Mutating a minibinder against DNA polymerase III subunit chi

The starting design was a 66-residue minibinder with two helices, modelled against the chi subunit of DNA polymerase III from Gammaproteobacteria. Structures and outcomes alike were computed, so every statement about binding here is a prediction from a modelled interface.

Target: MNQGCFYLLPDHAGPDAPEQLACRLATDAYRQGLGVFIHTRDQAQAEALDELLWQQSPDSFVAHNLQGEGPRQGAPVVIGWQAPHQGRPLLINLAPQAPAFARRFNRLLDFVPPDEAGKQLARERFKAYRQAGVELTTAPAPSQTEDA

Starting binder: KEEESEEEEEEEEDEELFNLFIEVFEIYQELKKIASKSGEDGRILVEILELFFKLMMEFLAEHFSQ

This is the structural model for those sequences.
């Protein structure tokens, strides 16, 4: 069954809260032995996320690479803006539009930002996933504000 | 056809519920801000609002499960 969850971000969340939460979720999944594809809007976002993931886990070394780099099978966590060559159990979406390949993943995670424009884009992504047959839930995002 | 019409109605109901989750969360956050300005009484109110919000989210999720 294809399942997805939209995390509701609080109104005090910073502009990069989706990226920070995505890295934490990817790290948690990696530690559980799950492969992850983090879908980004473009290459610039993917490169920023690659650096952020490195910064968040300096001691726990999360094996990851940008899409199209590294070994043919890819790392357990792959970050990219195009359809992946190989399937993984978990998709984390940071792009404004729902990826057409979302059904290829067992589970997906997406975000509802606090601003009105972001909420409208999230509604459109919800509709696209629903039309693709994804079973969706909604939950408040884990609260971990920018302490540092 | 009737099959297409039923799918469109279910899709619209799912979208309306999603919008309701978003709106309930927004209202909860606004009420929480107002409550937190009220000192000790506001602290108690925030705890009540948080519990009510969790119950509402669970109720809405279960409503769709049936």
């Amino acid at each position: 069954m294809n399942q997805g969850c939209f995390y509701l971000l609080p109104d005090h969340a910073g502009p990069d809260a989706p990226e920070q939460l995505a890295c934490r979720l990817a790290t948690d999944a990696y530690r559980q032995g799950l492969g992850v594809f983090i879908h980004t809007r473009d290459q610039a976002q993917a490169e920023a996320l690659d650096e952020l993931l490195w910064q968040q886990s300096p001691d726990s070394f999360v094996a990851h690479n940008l899409q199209g780099e590294g070994p043919r099978q890819g790392a357990p966590v792959v970050i990219g803006w195009q359809a992946p060559h190989q399937g993984r159990p978990l998709l984390i979406n940071l792009a404004p539009q729902a990826p057409a390949f979302a059904r290829r993943f067992n589970r997906l995670l997406d975000f509802v930002p606090p601003d009105e424009a972001g909420k409208q884009l999230a509604r459109e992504r919800f509709k696209a996933y629903r039309q693709a047959g994804v079973e969706l839930t909604t939950a408040p995002a884990p609260s971990q504000t920018e302490d540092a | 056809k009737e099959e297409e019409s039923e799918e469109e109605e279910e899709e619209e109901e799912d979208e309306e519920l999603f919008n309701l989750f978003i709106e309930v969360f927004e209202i909860y956050q606004e009420l929480k801000k107002i409550a937190s300005k009220s000192g000790e009484d506001g602290r108690i109110l925030v705890e009540i609002l948080e519990l009510f919000f969790k119950l509402m989210m669970e109720f809405l999720a279960e409503h769709f499960s049936q």

The binder's first helix made most of the contacts. Its F18, F21, I22 and F25 lay on a largely nonpolar stretch of the target including L8, V112, F126 and T138. On either side, binder D14, E26 and K33 formed salt bridges with target R130, K119 and D11, respectively. The second helix touched target A139 and P140. Each mutant was built on the best design so far and compared with it.

For I22A+F25W+E30R, the predicted verdict was a badly impaired binder. Binder I22 had rested against target V112 and K119, F25 against target L8, L9 and P10, and E30 had sat near the like-charged target D11. The mutant could not be placed reliably. Any benefit from reversing that charge may have been swamped by shrinking one packing residue and enlarging another.

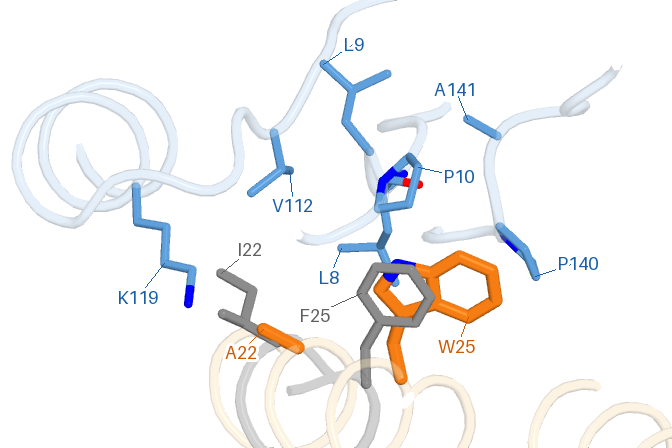
Binder mutations F25W and I22A near target L8, P10, V112 and K119, with old side chains gray, new ones orange and target residues blue. Only one of the repeated predictions is pictured each time, with dashes for its possible hydrogen bonds; some don't hold up in repeat predictions, and the text doesn't count them.

The predicted affinity of F18V+I22H+K33N sank far below the starting design's. Binder F18 had reached target F6, V112, R123, F126 and T138. Valine is much shorter, histidine put a polar ring beside target V112, and asparagine could not keep the salt bridge to target D11. With no trustworthy pose, any of them could have been responsible.

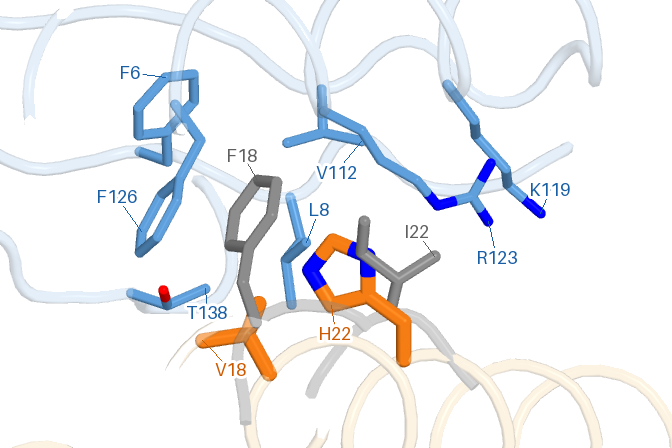
F18V and I22H laid onto the earlier pose, near target V112, K119, R123 and F126.

In terms of predicted binding, D14Y+F25M made the binder inferior to the starting design. Tyrosine removed the charge that paired with target R130, and methionine replaced a flat ring on the target's L8 to P10 stretch with a flexible chain. Both were plausible costs, though the pose was too uncertain to check.

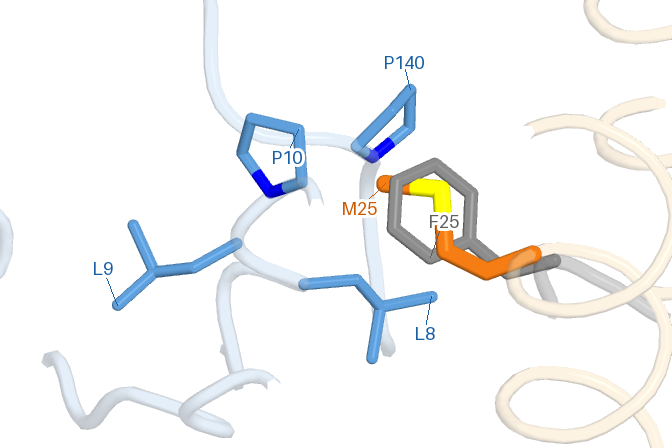
F25M beside target L8, L9 and P10.

Following E15D+N19S+I22M+M57I, the modelled complex showed improved binding, and this became the best design so far. Binder E15 had only leaned on target F126 and K127. In a shifted pose, the shorter D15 formed salt bridges with target R123 and K127, plus a backbone hydrogen bond to R123. Binder S19 kept the hydrogen bond to target R123, M22 still covered target V112 and K119, and I57 only grazed the target. Binder E11 also gained a salt bridge to target K127, while binder L17 and F21 reached target F126. Better charge pairing was a likely contributor, but no mutation was isolated.

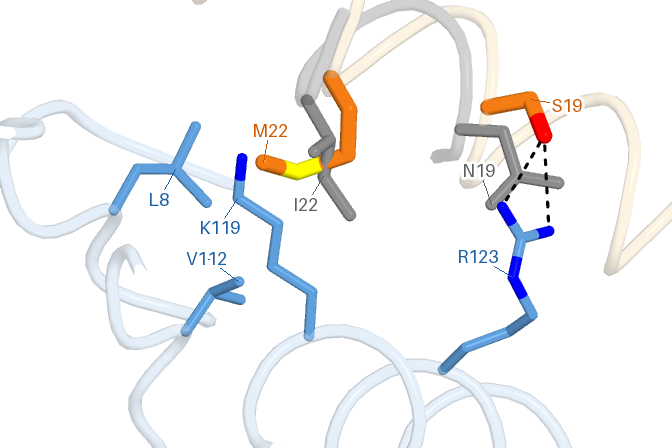
I22M and N19S near target V112, K119 and R123.

Following F18I+Q29E, the binder was predicted to bind far more weakly, and no dependable pose emerged. Binder F18 had been nestled among target V112, A122, R123 and F126, a space isoleucine probably filled poorly. Binder Q29 had hydrogen-bonded to the backbone of target D11, where glutamate would bring two acids together.

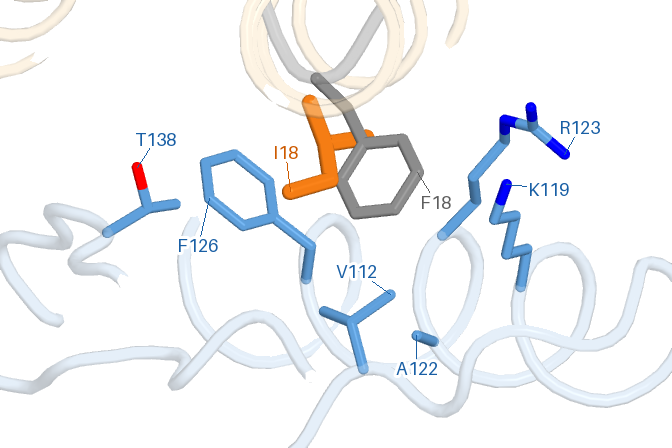
F18I among target V112, A122, R123 and F126.

The computed verdict on D14Q+F18L was a severely impaired binder, with no clear placement. Glutamine gave up the salt bridge to target R130, and leucine, though hydrophobic, lacked the broad ring that had met target F126.

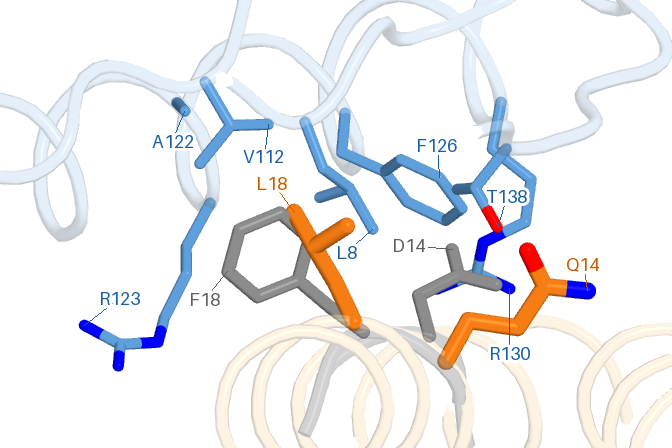
F18L and D14Q near target V112, R123, F126 and R130.

The predicted affinity of D14R+Q29E+F53I fell far below the best design so far. Binder R14 still touched target R130, but a like charge had replaced the salt bridge. Binder E29 lacked the hydrogen bond to target D11, and I53 lost the hold phenylalanine had on target L8, A139 and P140. The pose moved, with binder E11 and D15 pairing with target R130 at the expense of bridges to K127 and R123, respectively.

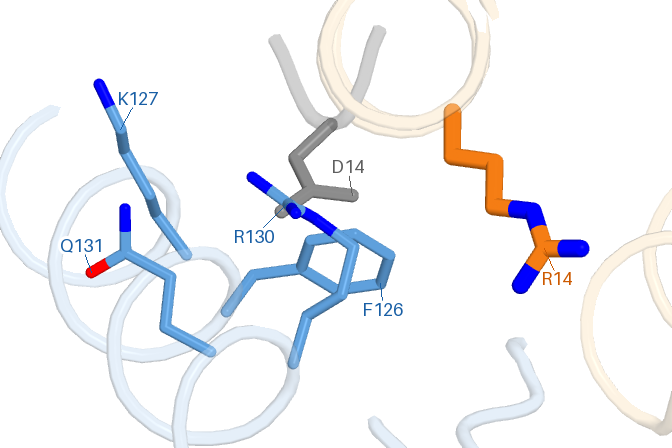
D14R near target K127 and R130.

For binding the target, D15Y+Y28F+I57R was expected to leave the binder far inferior. Binder Y15 lay against target R123 and K127 but lost both salt bridges, and F28 lost the contact tyrosine had made with target P140. Binder R57 gained a hydrogen bond to the backbone of target T138, apparently too little compensation in the altered pose.

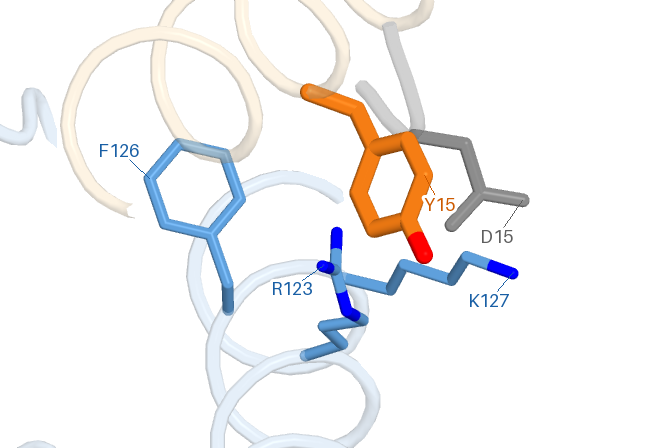
D15Y beside target R123, F126 and K127.

Following E11Y+L17T+I57A, predicted binding was greatly impaired and the pose was unresolved. The mutations removed the acid paired with target K127, shortened the side chain on target F126 and trimmed a marginal contact near target T138. The first two seemed the likelier costs.

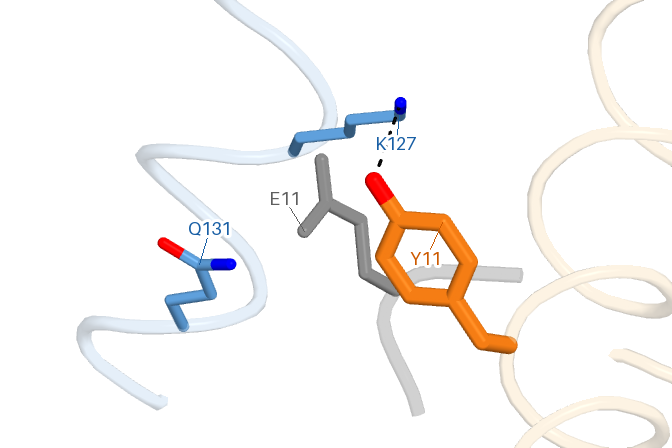
E11Y near target K127 and Q131.

With F21L+F25P+F64Y, the binder was computed to bind much more weakly and found no convincing position. Binder F21 had covered target F126 and T138, and F25 had covered target L8, L9 and P140, while F64 had only brushed target R130. Besides losing two rings, the first helix received a proline, which probably distorted it.

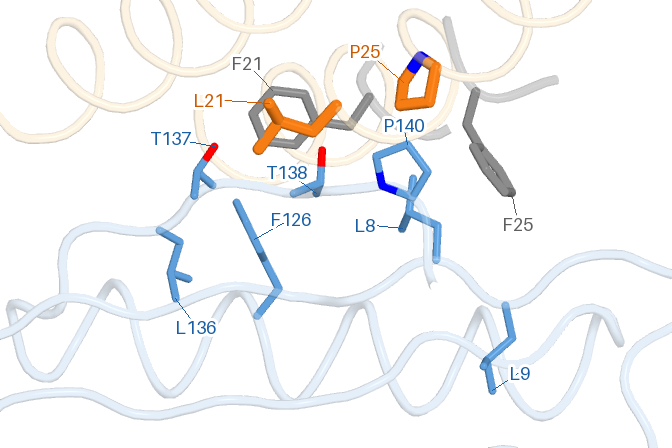
F21L and F25P near target L8, F126, T138 and P140.

For E4L+L17Q+M56I, the predicted verdict was a roughly equivalent binder, and it was not kept. Binder positions 4 and 56 made no lasting target contact before or after. Binder Q17 rested on target F126 as leucine had, suggesting that this position could accept a polar side chain of sufficient length.

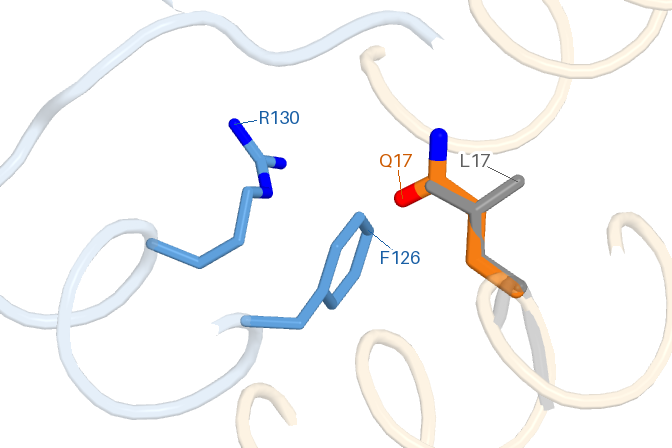
L17Q beside target F126 and R130.

The modelled affinity of F18V+F25I+Q29H+F64E dropped far below the best design so far. Two central rings became smaller branched side chains, the glutamine bonded to target D11 was replaced, and an acid appeared near target R130. No credible pose remained, and lost packing was a reasonable suspect.

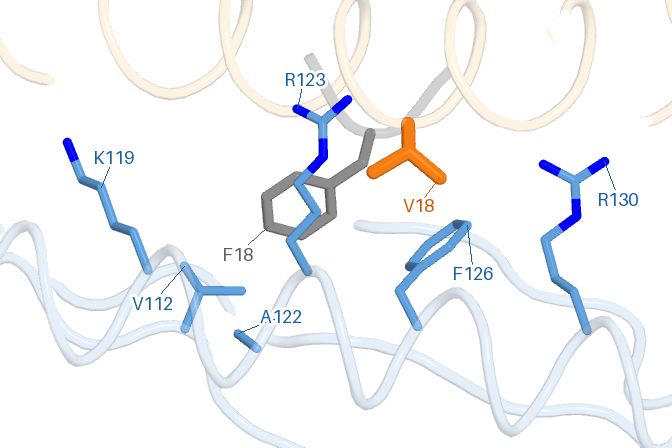
F18V among target V112, A122, R123 and F126.

In predicted binding, E4L+L51K made the binder superior, and both mutations were carried forward. Neither binder position, one in a loop and one in the second helix, touched the target consistently before or after, so contacts did not explain the gain. E4L had also appeared in a neutral mutant, which hinted at L51K without proving it.

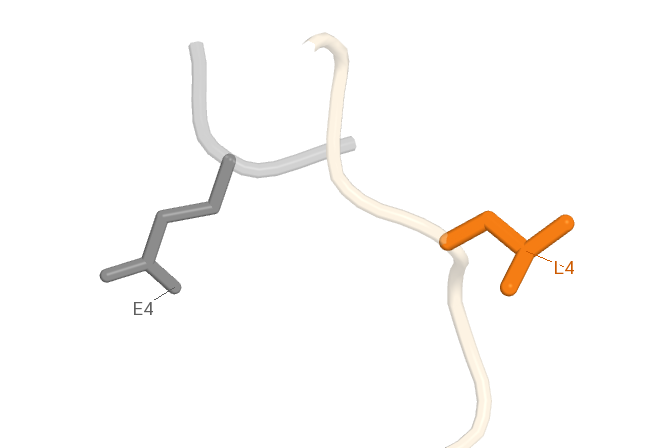
E4L, with the old binder laid onto the new pose and no target residue close enough to draw.

Following L17M+F53H+S65N, the modelled complex showed improved binding, making this the best design so far. Binder M17 kept the contact with target F126 and extended to R130. Where serine had made no stable contact, binder N65 hydrogen-bonded to target R130 and the backbone of L136, and touched E135. Binder E26 also regained its salt bridge with target K119. These additions may have outweighed binder H53 retaining only target P140 of its former partners.

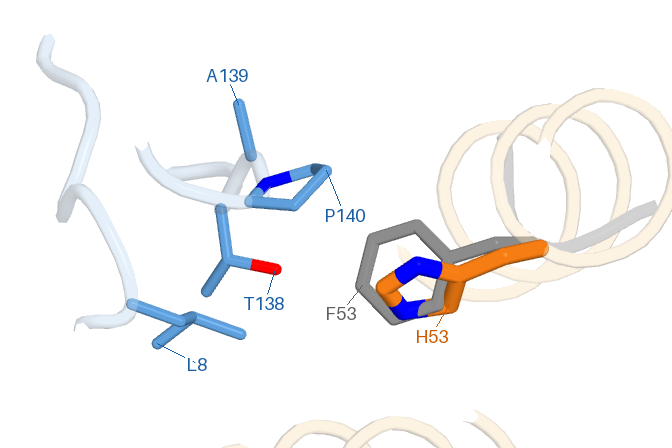
F53H near target L8, A139 and P140.

Following E7K+F18Y+F25Y+F64L, the binder was predicted to bind more weakly. Binder position 7 stayed off the interface, and L64 added packing on target F126 and L136. Binder Y18 hydrogen-bonded to the backbone of target K119 but lost V112, while Y25 bonded to the backbone of target L8 and L9. Binder Q29 lost its bond to the backbone of target D11. The new hydroxyls may not have repaid the cost of burying them.

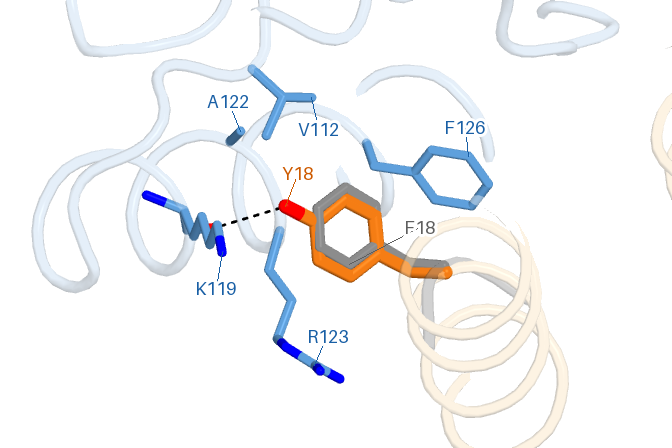
F18Y among target V112, K119, A122, R123 and F126.

The predicted verdict on F21Q+E26Q was a heavily impaired binder. Binder Q21 hydrogen-bonded to target T138 but lost the ring's contacts with F126 and T137, and binder Q26 lost the salt bridge to target K119. One new hydrogen bond apparently could not replace both the packing and the charge pair.

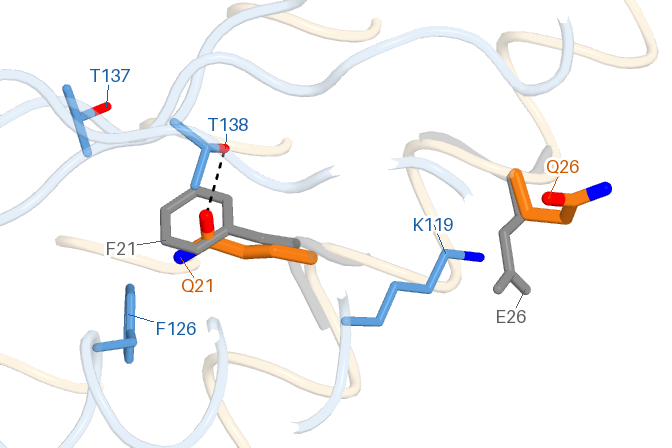
F21Q and E26Q near target K119, F126, T137 and T138.

The best design overall carried E4L+E15D+L17M+N19S+I22M+L51K+F53H+M57I+S65N. It had a confidently modelled interface and was predicted to bind far better than the start.

Final binder: KEELSEEEEEEEEDDEMFSLFMEVFEIYQELKKIASKSGEDGRILVEILEKFHKLMIEFLAEHFNQ

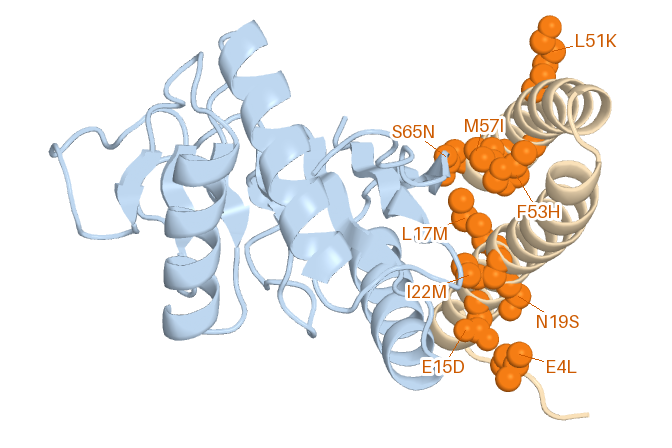
The final complex, with the target pale blue, the binder pale orange and side chains that differ from the start as orange spheres.

The predictions favored phenylalanine at binder positions 18, 21 and 25, covering target V112, F126, T138 and L8, with methionine fitting alongside at 17 and 22. Around that core, they favored acids at binder 11, 14, 15 and 26, facing the target's basic K127, R130, R123 and K119. Binder Q29 and K33 suited target D11, and N65 added hydrogen bonds at target R130 and L136. Since mutations always came in groups, these preferences are inferences. The changes to avoid appeared to be shrinking the core rings or making them polar, removing or reversing those acids, placing an acid at binder 29, and putting proline in the first helix.